# Fitting a helical minibinder to a bacterial Aha1-like protein

A site that mixes hydrocarbon with polar loops poses two problems at once: covering the oily side chains, and finding partners for polar groups that lose their water. The target here, an Activator of Hsp90 ATPase homologue 1/2-like C-terminal domain-containing protein from Bacilli, presented such a site to a 65-residue minibinder.

Target sequence: MSSSIWINAEAEKVWQAMTEGPSLSQWYAPGSTWDIPKLAAGEKMTFTLMPNVHNQLSEPLPMQLTIQQVKKHEIFSFYLEVPETVIAMTLAEQHNGTTVSFNMQGYDASLANLKALLEDKDIPYPS

Starting binder: MDERIRRIRSSVREARRYRGVDPRIFRRLLERVASQLLAFVPQLYNGLPDADLREVFREYVELRR

Backbone model:
């Protein structure tokens, strides 16, 4: 059970959008921030969930994540505190484009934002 | 109710029992709740979260203070 989307973009551009904080901030949960000091297994990064109408937070909620796997153009995965739940994104080159998959359901809106971003269109789910 | 959300609710309630009682157990249980919530970030941001998810998330945020 997974979420996936095909993107008309080369793997390198997709990989950059998946691993660079400013890019992630535009599509994963738009407006929330990603601080990734070092893109390597075992390193820490911080995702900060910003308040919006859906989550009704009164202040930003920082979440410190641990990078599990980083294999260029293949997989970027991470977890919070313990690897009970691991979020993994994988890439596959297909039909002169790139398919991005999450290891679980629930990411269709984020993936649609990613596709729109990389295809130079307005993101459909800005929040 | 989604079984994953039910598990989060149980974890939050367990963590609450240790607030002010055992800070090491409390912290460990909160970390587990946060780990379980990670999968729901898109719903908590890009969608209309399930009413039960919204409730357990609010409880988690309060406990984290």

All structures and binding outcomes here were predicted rather than measured. Each step mutated the best binder so far, called the reference, and was compared with it.

## Step 1: Phenylalanine in place of Ser35, glutamine of Gly47, asparagine of Leu48

Binder Ser35, on helix 2, hydrogen-bonded to the target backbone at Leu80 and Val82, while loop residues Gly47 and Leu48 met target His54. Computed binding went down. Phe35 gained packing, but the mutated loop residues lost steady contact. Forfeited hydrogen bonds may have outweighed the gain.

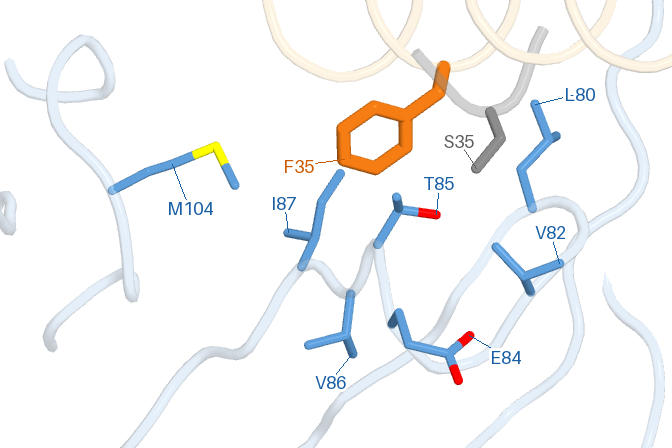
Phenylalanine (orange) in place of Ser35 (gray), with target residues including Leu80, Thr85 and Ile87 in blue. Dashes in these pictures mark polar contacts in a single prediction; some don't hold up in repeat predictions, and the text doesn't count them.

## Step 2: Glutamine in place of Tyr45

Late in helix 2, Tyr45 lay against target Ala29, Pro30, Leu49 and Met50. The mutant was predicted to bind better and became the reference. Gln45 hydrogen-bonded to the backbone of target Met50, suggesting that a slender amide suited these loops better than a ring.

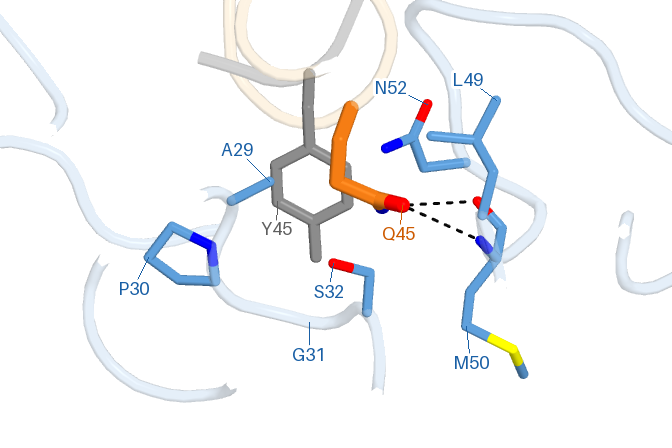
Glutamine in place of Tyr45, with target Ala29, Leu49 and Met50.

## Step 3: Leucine in place of Gln45

Gln45 had combined that bond with packing on target Ala29, Ser32 and Leu49. The modelled interface deteriorated sharply. Leucine kept the packing but could not make the bond, so the polar tip probably mattered.

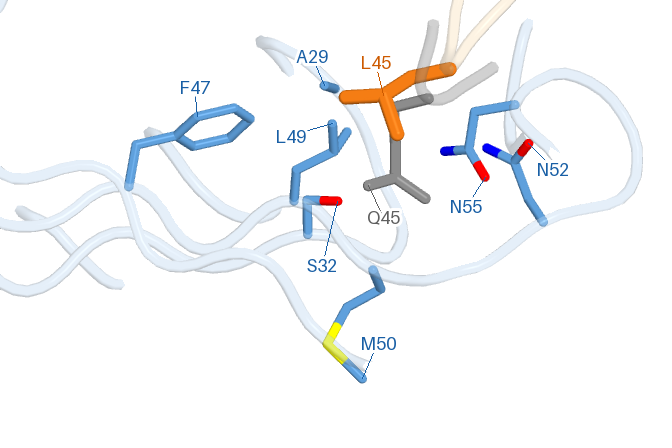
Leucine in place of Gln45, with target Ala29, Leu49 and Met50.

## Step 4: Isoleucine in place of Ser35 and Val61, leucine of Gly47

Ser35 bonded to the target backbone, Gly47 grazed target His54, and Val61 on helix 3 touched target Leu57. Computed binding fell steeply. No reliable placement emerged, leaving the cause unresolved.

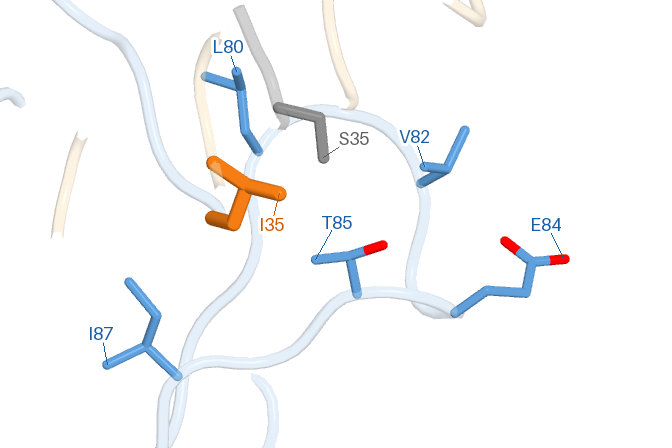
Isoleucine in place of Ser35, with target Leu80, Val82 and Thr85.

## Step 5: Methionine in place of Val41

Val41, on helix 2, rested on Phe47 in a target strand. Computed binding went up, and the mutation was carried forward. Met41 reached target Leu49 and Met63 as well, its longer chain apparently covering more of the hydrophobic surface.

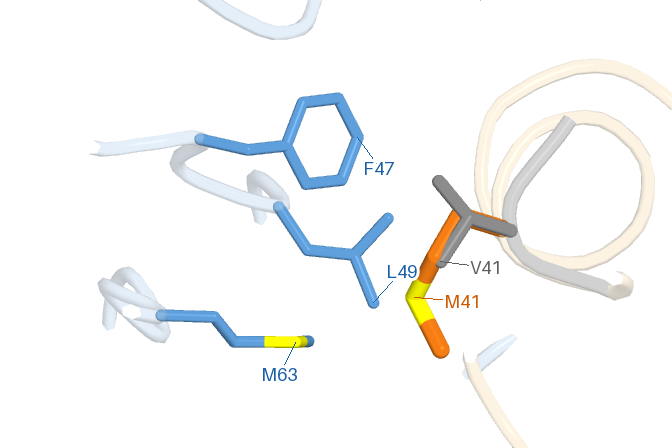
Methionine in place of Val41, with target Phe47, Leu49 and Met63.

## Step 6: Phenylalanine in place of Asn46

At the end of helix 2, Asn46 touched target Ala29, Pro30 and Ser127. This variant was predicted to bind more weakly. The ring met target Pro30, Ala109, Ser110 and Tyr125, but may have been too rigid and bulky to settle there.

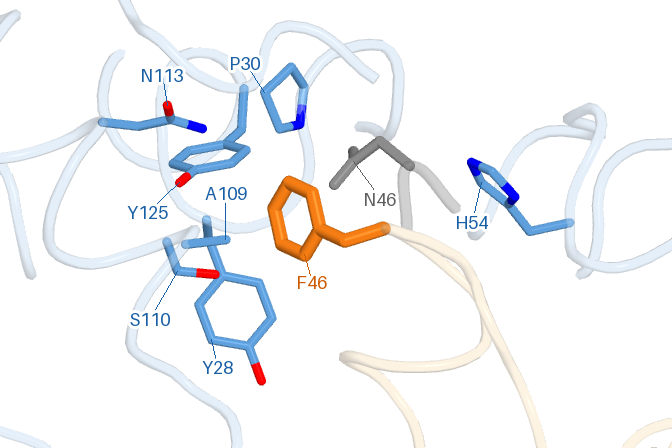
Phenylalanine in place of Asn46, with target Pro30, Ser110 and Tyr125.

## Step 7: Isoleucine in place of Glu31, tryptophan of Arg54, valine of Phe57

Glu31 adjoined target Glu81. On helix 3, Arg54 brushed target His54, and Phe57 covered target Leu49, Asn55, Leu57 and Leu61. The modelled interface deteriorated. The binder shifted, with Trp54 against target Asn55 to Leu57 and Val57 scarcely in contact. Losing the phenyl ring was one plausible cause.

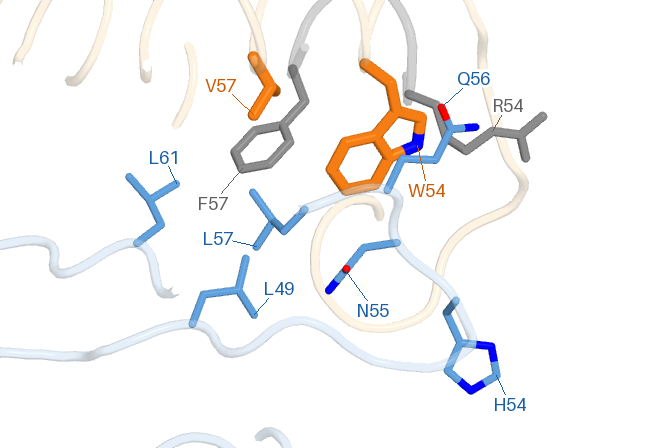
Valine in place of Phe57 and tryptophan in place of Arg54, with target Asn55, Leu57 and Leu61.

## Step 8: Methionine in place of Asn46

Asn46 still bordered target Ala29, Pro30 and Ser127. Computed binding held about level. Methionine kept the first two contacts, perhaps flexing where phenylalanine could not. The reference retained asparagine.

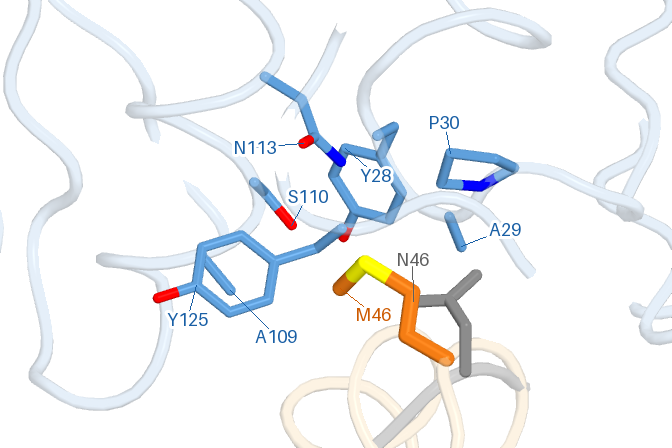
Methionine in place of Asn46, with target Ala29 and Pro30.

## Step 9: Phenylalanine in place of Ala39, leucine of Pro42, serine of Gln45

Along helix 2, Ala39 skimmed target Met104, Pro42 met target Tyr28, Ala29 and Tyr107, and Gln45 bonded to target Met50. The result was predicted to bind far worse. Phe39 added packing and Leu42 kept proline's partners, but Ser45 lacked the Met50 bond. Serine was possibly too short, though its effect was not isolated.

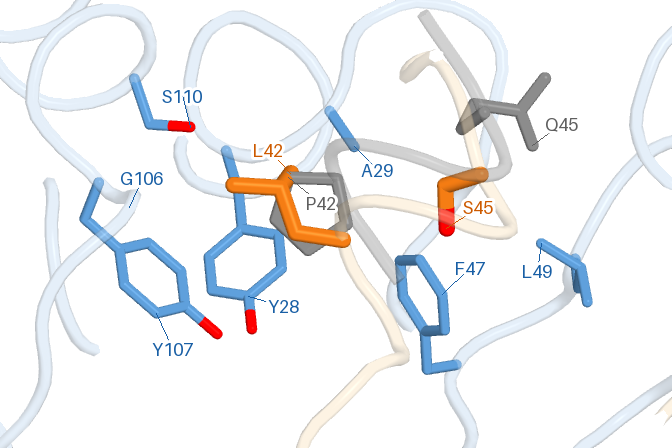
Serine in place of Gln45 and leucine in place of Pro42, with target Tyr28, Phe47 and Tyr107.

## Step 10: Leucine in place of Glu31

Glu31, on helix 2, sat near another negative charge, target Glu81. Predicted binding hardly moved, and the reference stood. Leucine touched the same residue, suggesting that the repulsion had cost little.

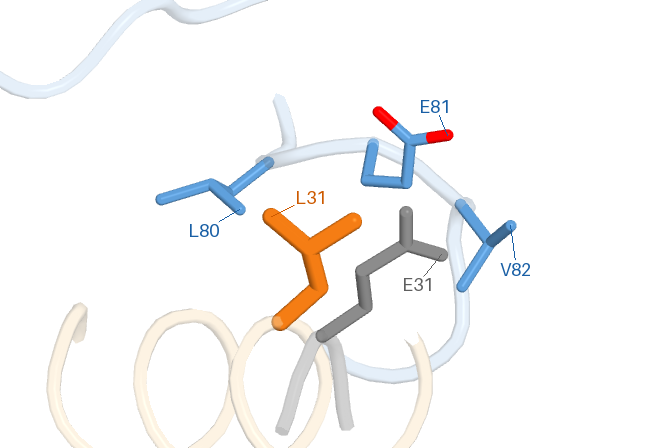
Leucine in place of Glu31, with target Leu80, Glu81 and Val82.

## Step 11: Alanine in place of Arg4, isoleucine of Ala34, asparagine of Leu44

Arg4 on helix 1 grazed target Gln105. On helix 2, Ala34 touched target Leu80, and Leu44 lay on target Leu49 and Asn55. Computed binding dropped greatly, and no dependable complex was found. A polar group at binder position 44 was one possible cause.

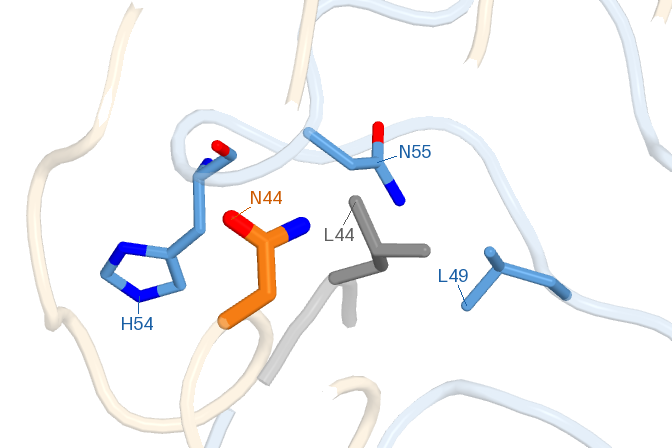
Asparagine in place of Leu44, with target Leu49, His54 and Asn55.

## Step 12: Leucine in place of Met41

Met41 spanned target Phe47, Leu49 and Met63. The variant was predicted to bind about equally well, and methionine stayed. Leucine touched all three, so reach seemed to matter more than sulfur.

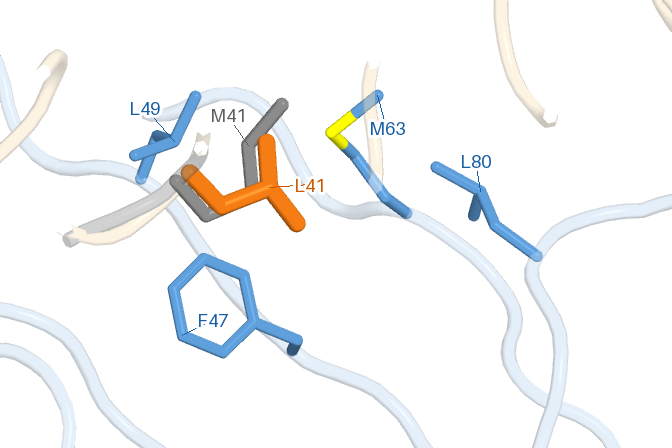
Leucine in place of Met41, with target Phe47, Leu49 and Met63.

## Step 13: Threonine in place of Arg58

Arg58, on helix 3, had no lasting contact with the target. Computed binding went down. Threonine had none either, so the contacts offered no clear explanation; its branched side chain may have suited the helix less well.

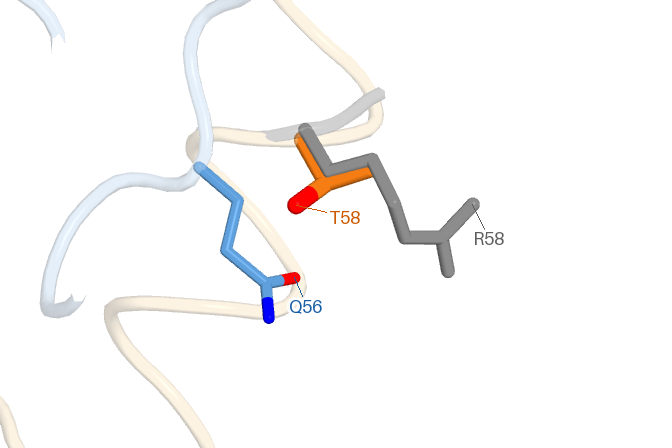
Threonine in place of Arg58, with target Gln56.

## Step 14: Isoleucine in place of Ala39, threonine of Leu44 and Gln45

Ala39 lightly met target Ile87 and Met104, while Leu44 and Gln45 shared target Leu49. The modelled interface deteriorated severely. Ile39 gained packing, but Thr44 left target Leu49 and Thr45 made no bond to target Met50. The threonines probably lacked reach.

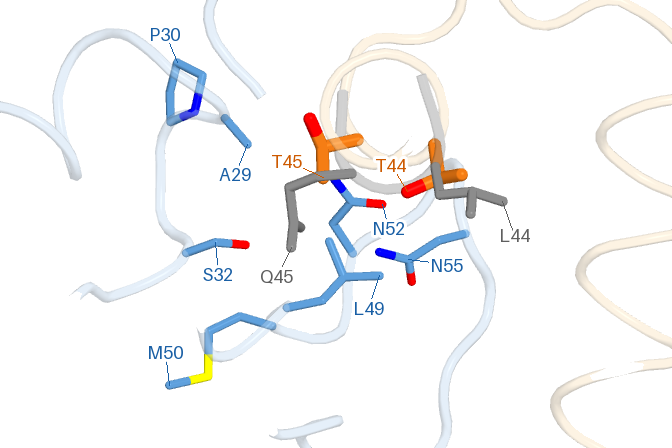
Threonine in place of both Gln45 and Leu44, with target Leu49, Met50 and Asn55.

## Step 15: Methionine in place of Ala39

Ala39 only just reached target Ile87, Met104 and Tyr107. Computed binding was essentially unchanged, and alanine remained. Met39 lay on target Thr85 and Met104, a gain perhaps offset by binder Gln36 losing its hydrogen bond to target Glu84.

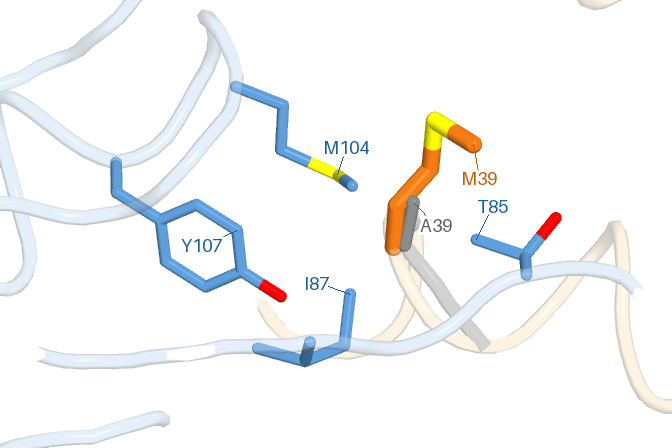
Methionine in place of Ala39, with target Thr85 and Met104.

## Step 16: Lysine in place of Leu44

Leu44 covered target Leu49, and its backbone bonded to target Asn52 and Asn55. The mutant was predicted to bind much more weakly and could not be placed with confidence. A charge beside that hydrophobic patch was probably costly to strip of water.

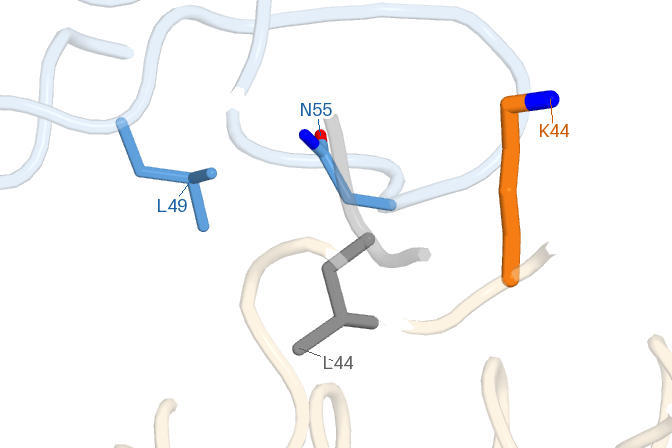
Lysine in place of Leu44, overlaid on the reference pose, with target Leu49 and Asn55.

## Step 17: Isoleucine in place of Ala34 and Met41, phenylalanine of Gln45

Ala34 touched target Leu80, Met41 reached target Leu49, and Gln45 bonded to target Met50. Computed binding went far down. Ile34 added target Met63, but Ile41 lost the Leu49 contact and Phe45 the Met50 bond. Either loss could have contributed.

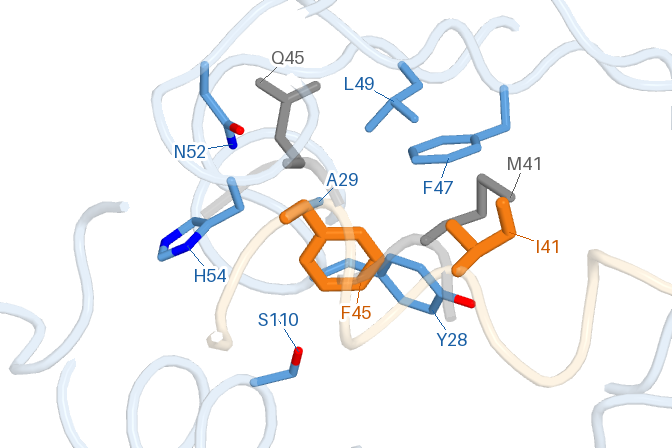
Phenylalanine in place of Gln45 and isoleucine in place of Met41, with target Ala29, Phe47 and Leu49.

## Step 18: Glutamate in place of Ser35, serine of Asn46, leucine of Phe57

Ser35 bonded to the backbone of target Leu80, Val82 and Thr85, Asn46 touched target Pro30, and Phe57 spanned three target leucines. Predicted binding weakened greatly. Glu35 lost those bonds and approached target Glu84, probably meeting repulsion. The other two replacements also touched less of the target.

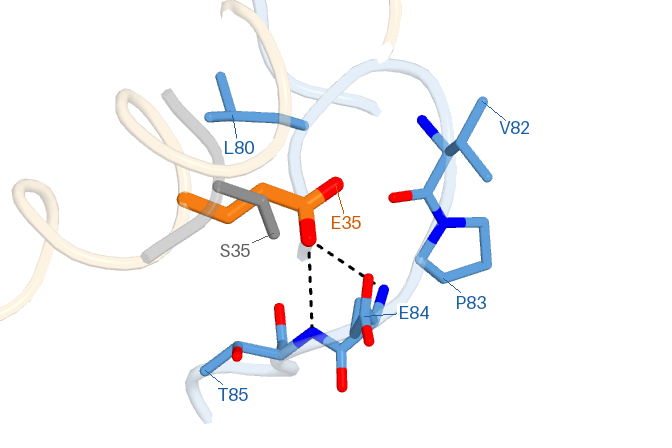
Glutamate in place of Ser35, with target Leu80, Val82 and Glu84.

## Step 19: Leucine in place of Ala34, proline of Ala39, isoleucine of Leu44

Ala34 met target Leu80, Ala39 brushed target Met104, and Leu44 lay on target Leu49 and Asn55. The modelled interface improved, and all three mutations were kept. Leu34 bridged target Met63 and Leu80. Pro39 rested on target Thr85 and Met104, with a backbone hydrogen bond to target Tyr107, while Ile44 retained only its packing on target Asn55. Broader hydrophobic coverage was a likely reason, though no single mutation could be credited.

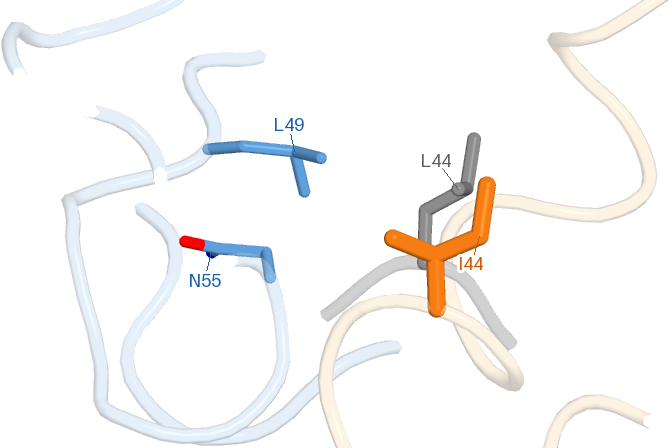
Isoleucine in place of Leu44, with target Leu49 and Asn55.

## The resulting design

The best design carried Leu34, Pro39, Met41, Ile44 and Gln45. It was predicted to bind far better than the starting binder, with a confidently modelled interface.

Final binder: MDERIRRIRSSVREARRYRGVDPRIFRRLLERVLSQLLPFMPQIQNGLPDADLREVFREYVELRR

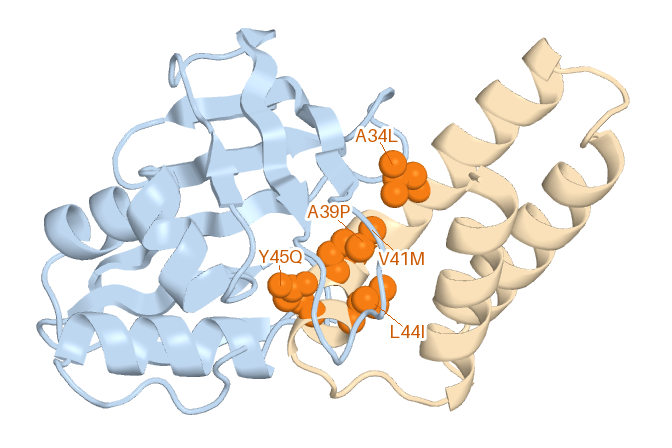
The whole final complex, with the target pale blue, the binder pale orange and side chains that differ from the start as orange spheres.

## What the target asked of a binder

The predictions favored a hydrophobic face on binder helix 2. Leu38 covered target Phe47, Leu65 and Ile87, and Pro42 met target Tyr28 and Tyr107. Position 41 did best with methionine or leucine, long enough to reach target Leu49. Leu34, Pro39 and Ile44 were favored as a set. On helix 3, Phe57 covered target Leu57 and Leu61, and smaller replacements, tried only alongside other mutations, fared worse.

Polarity was favored where it had a partner. Glutamine was the best residue tried at binder position 45, where it bonded to the target backbone, first at Met50 and finally at Pro30. Binder Arg32 formed a salt bridge with target Glu84. Every combination that enlarged binder Ser35 lost ground, although serine's hydrogen bonds did not appear essential.

The predictions argued against lysine at binder position 44, and less directly against other polar residues there. They also disfavored leucine at 45, phenylalanine at 46 and threonine at 58. Added hydrocarbon seemed to pay when it reached the target's hydrophobic strands, and to cost when it displaced a well-paired amide.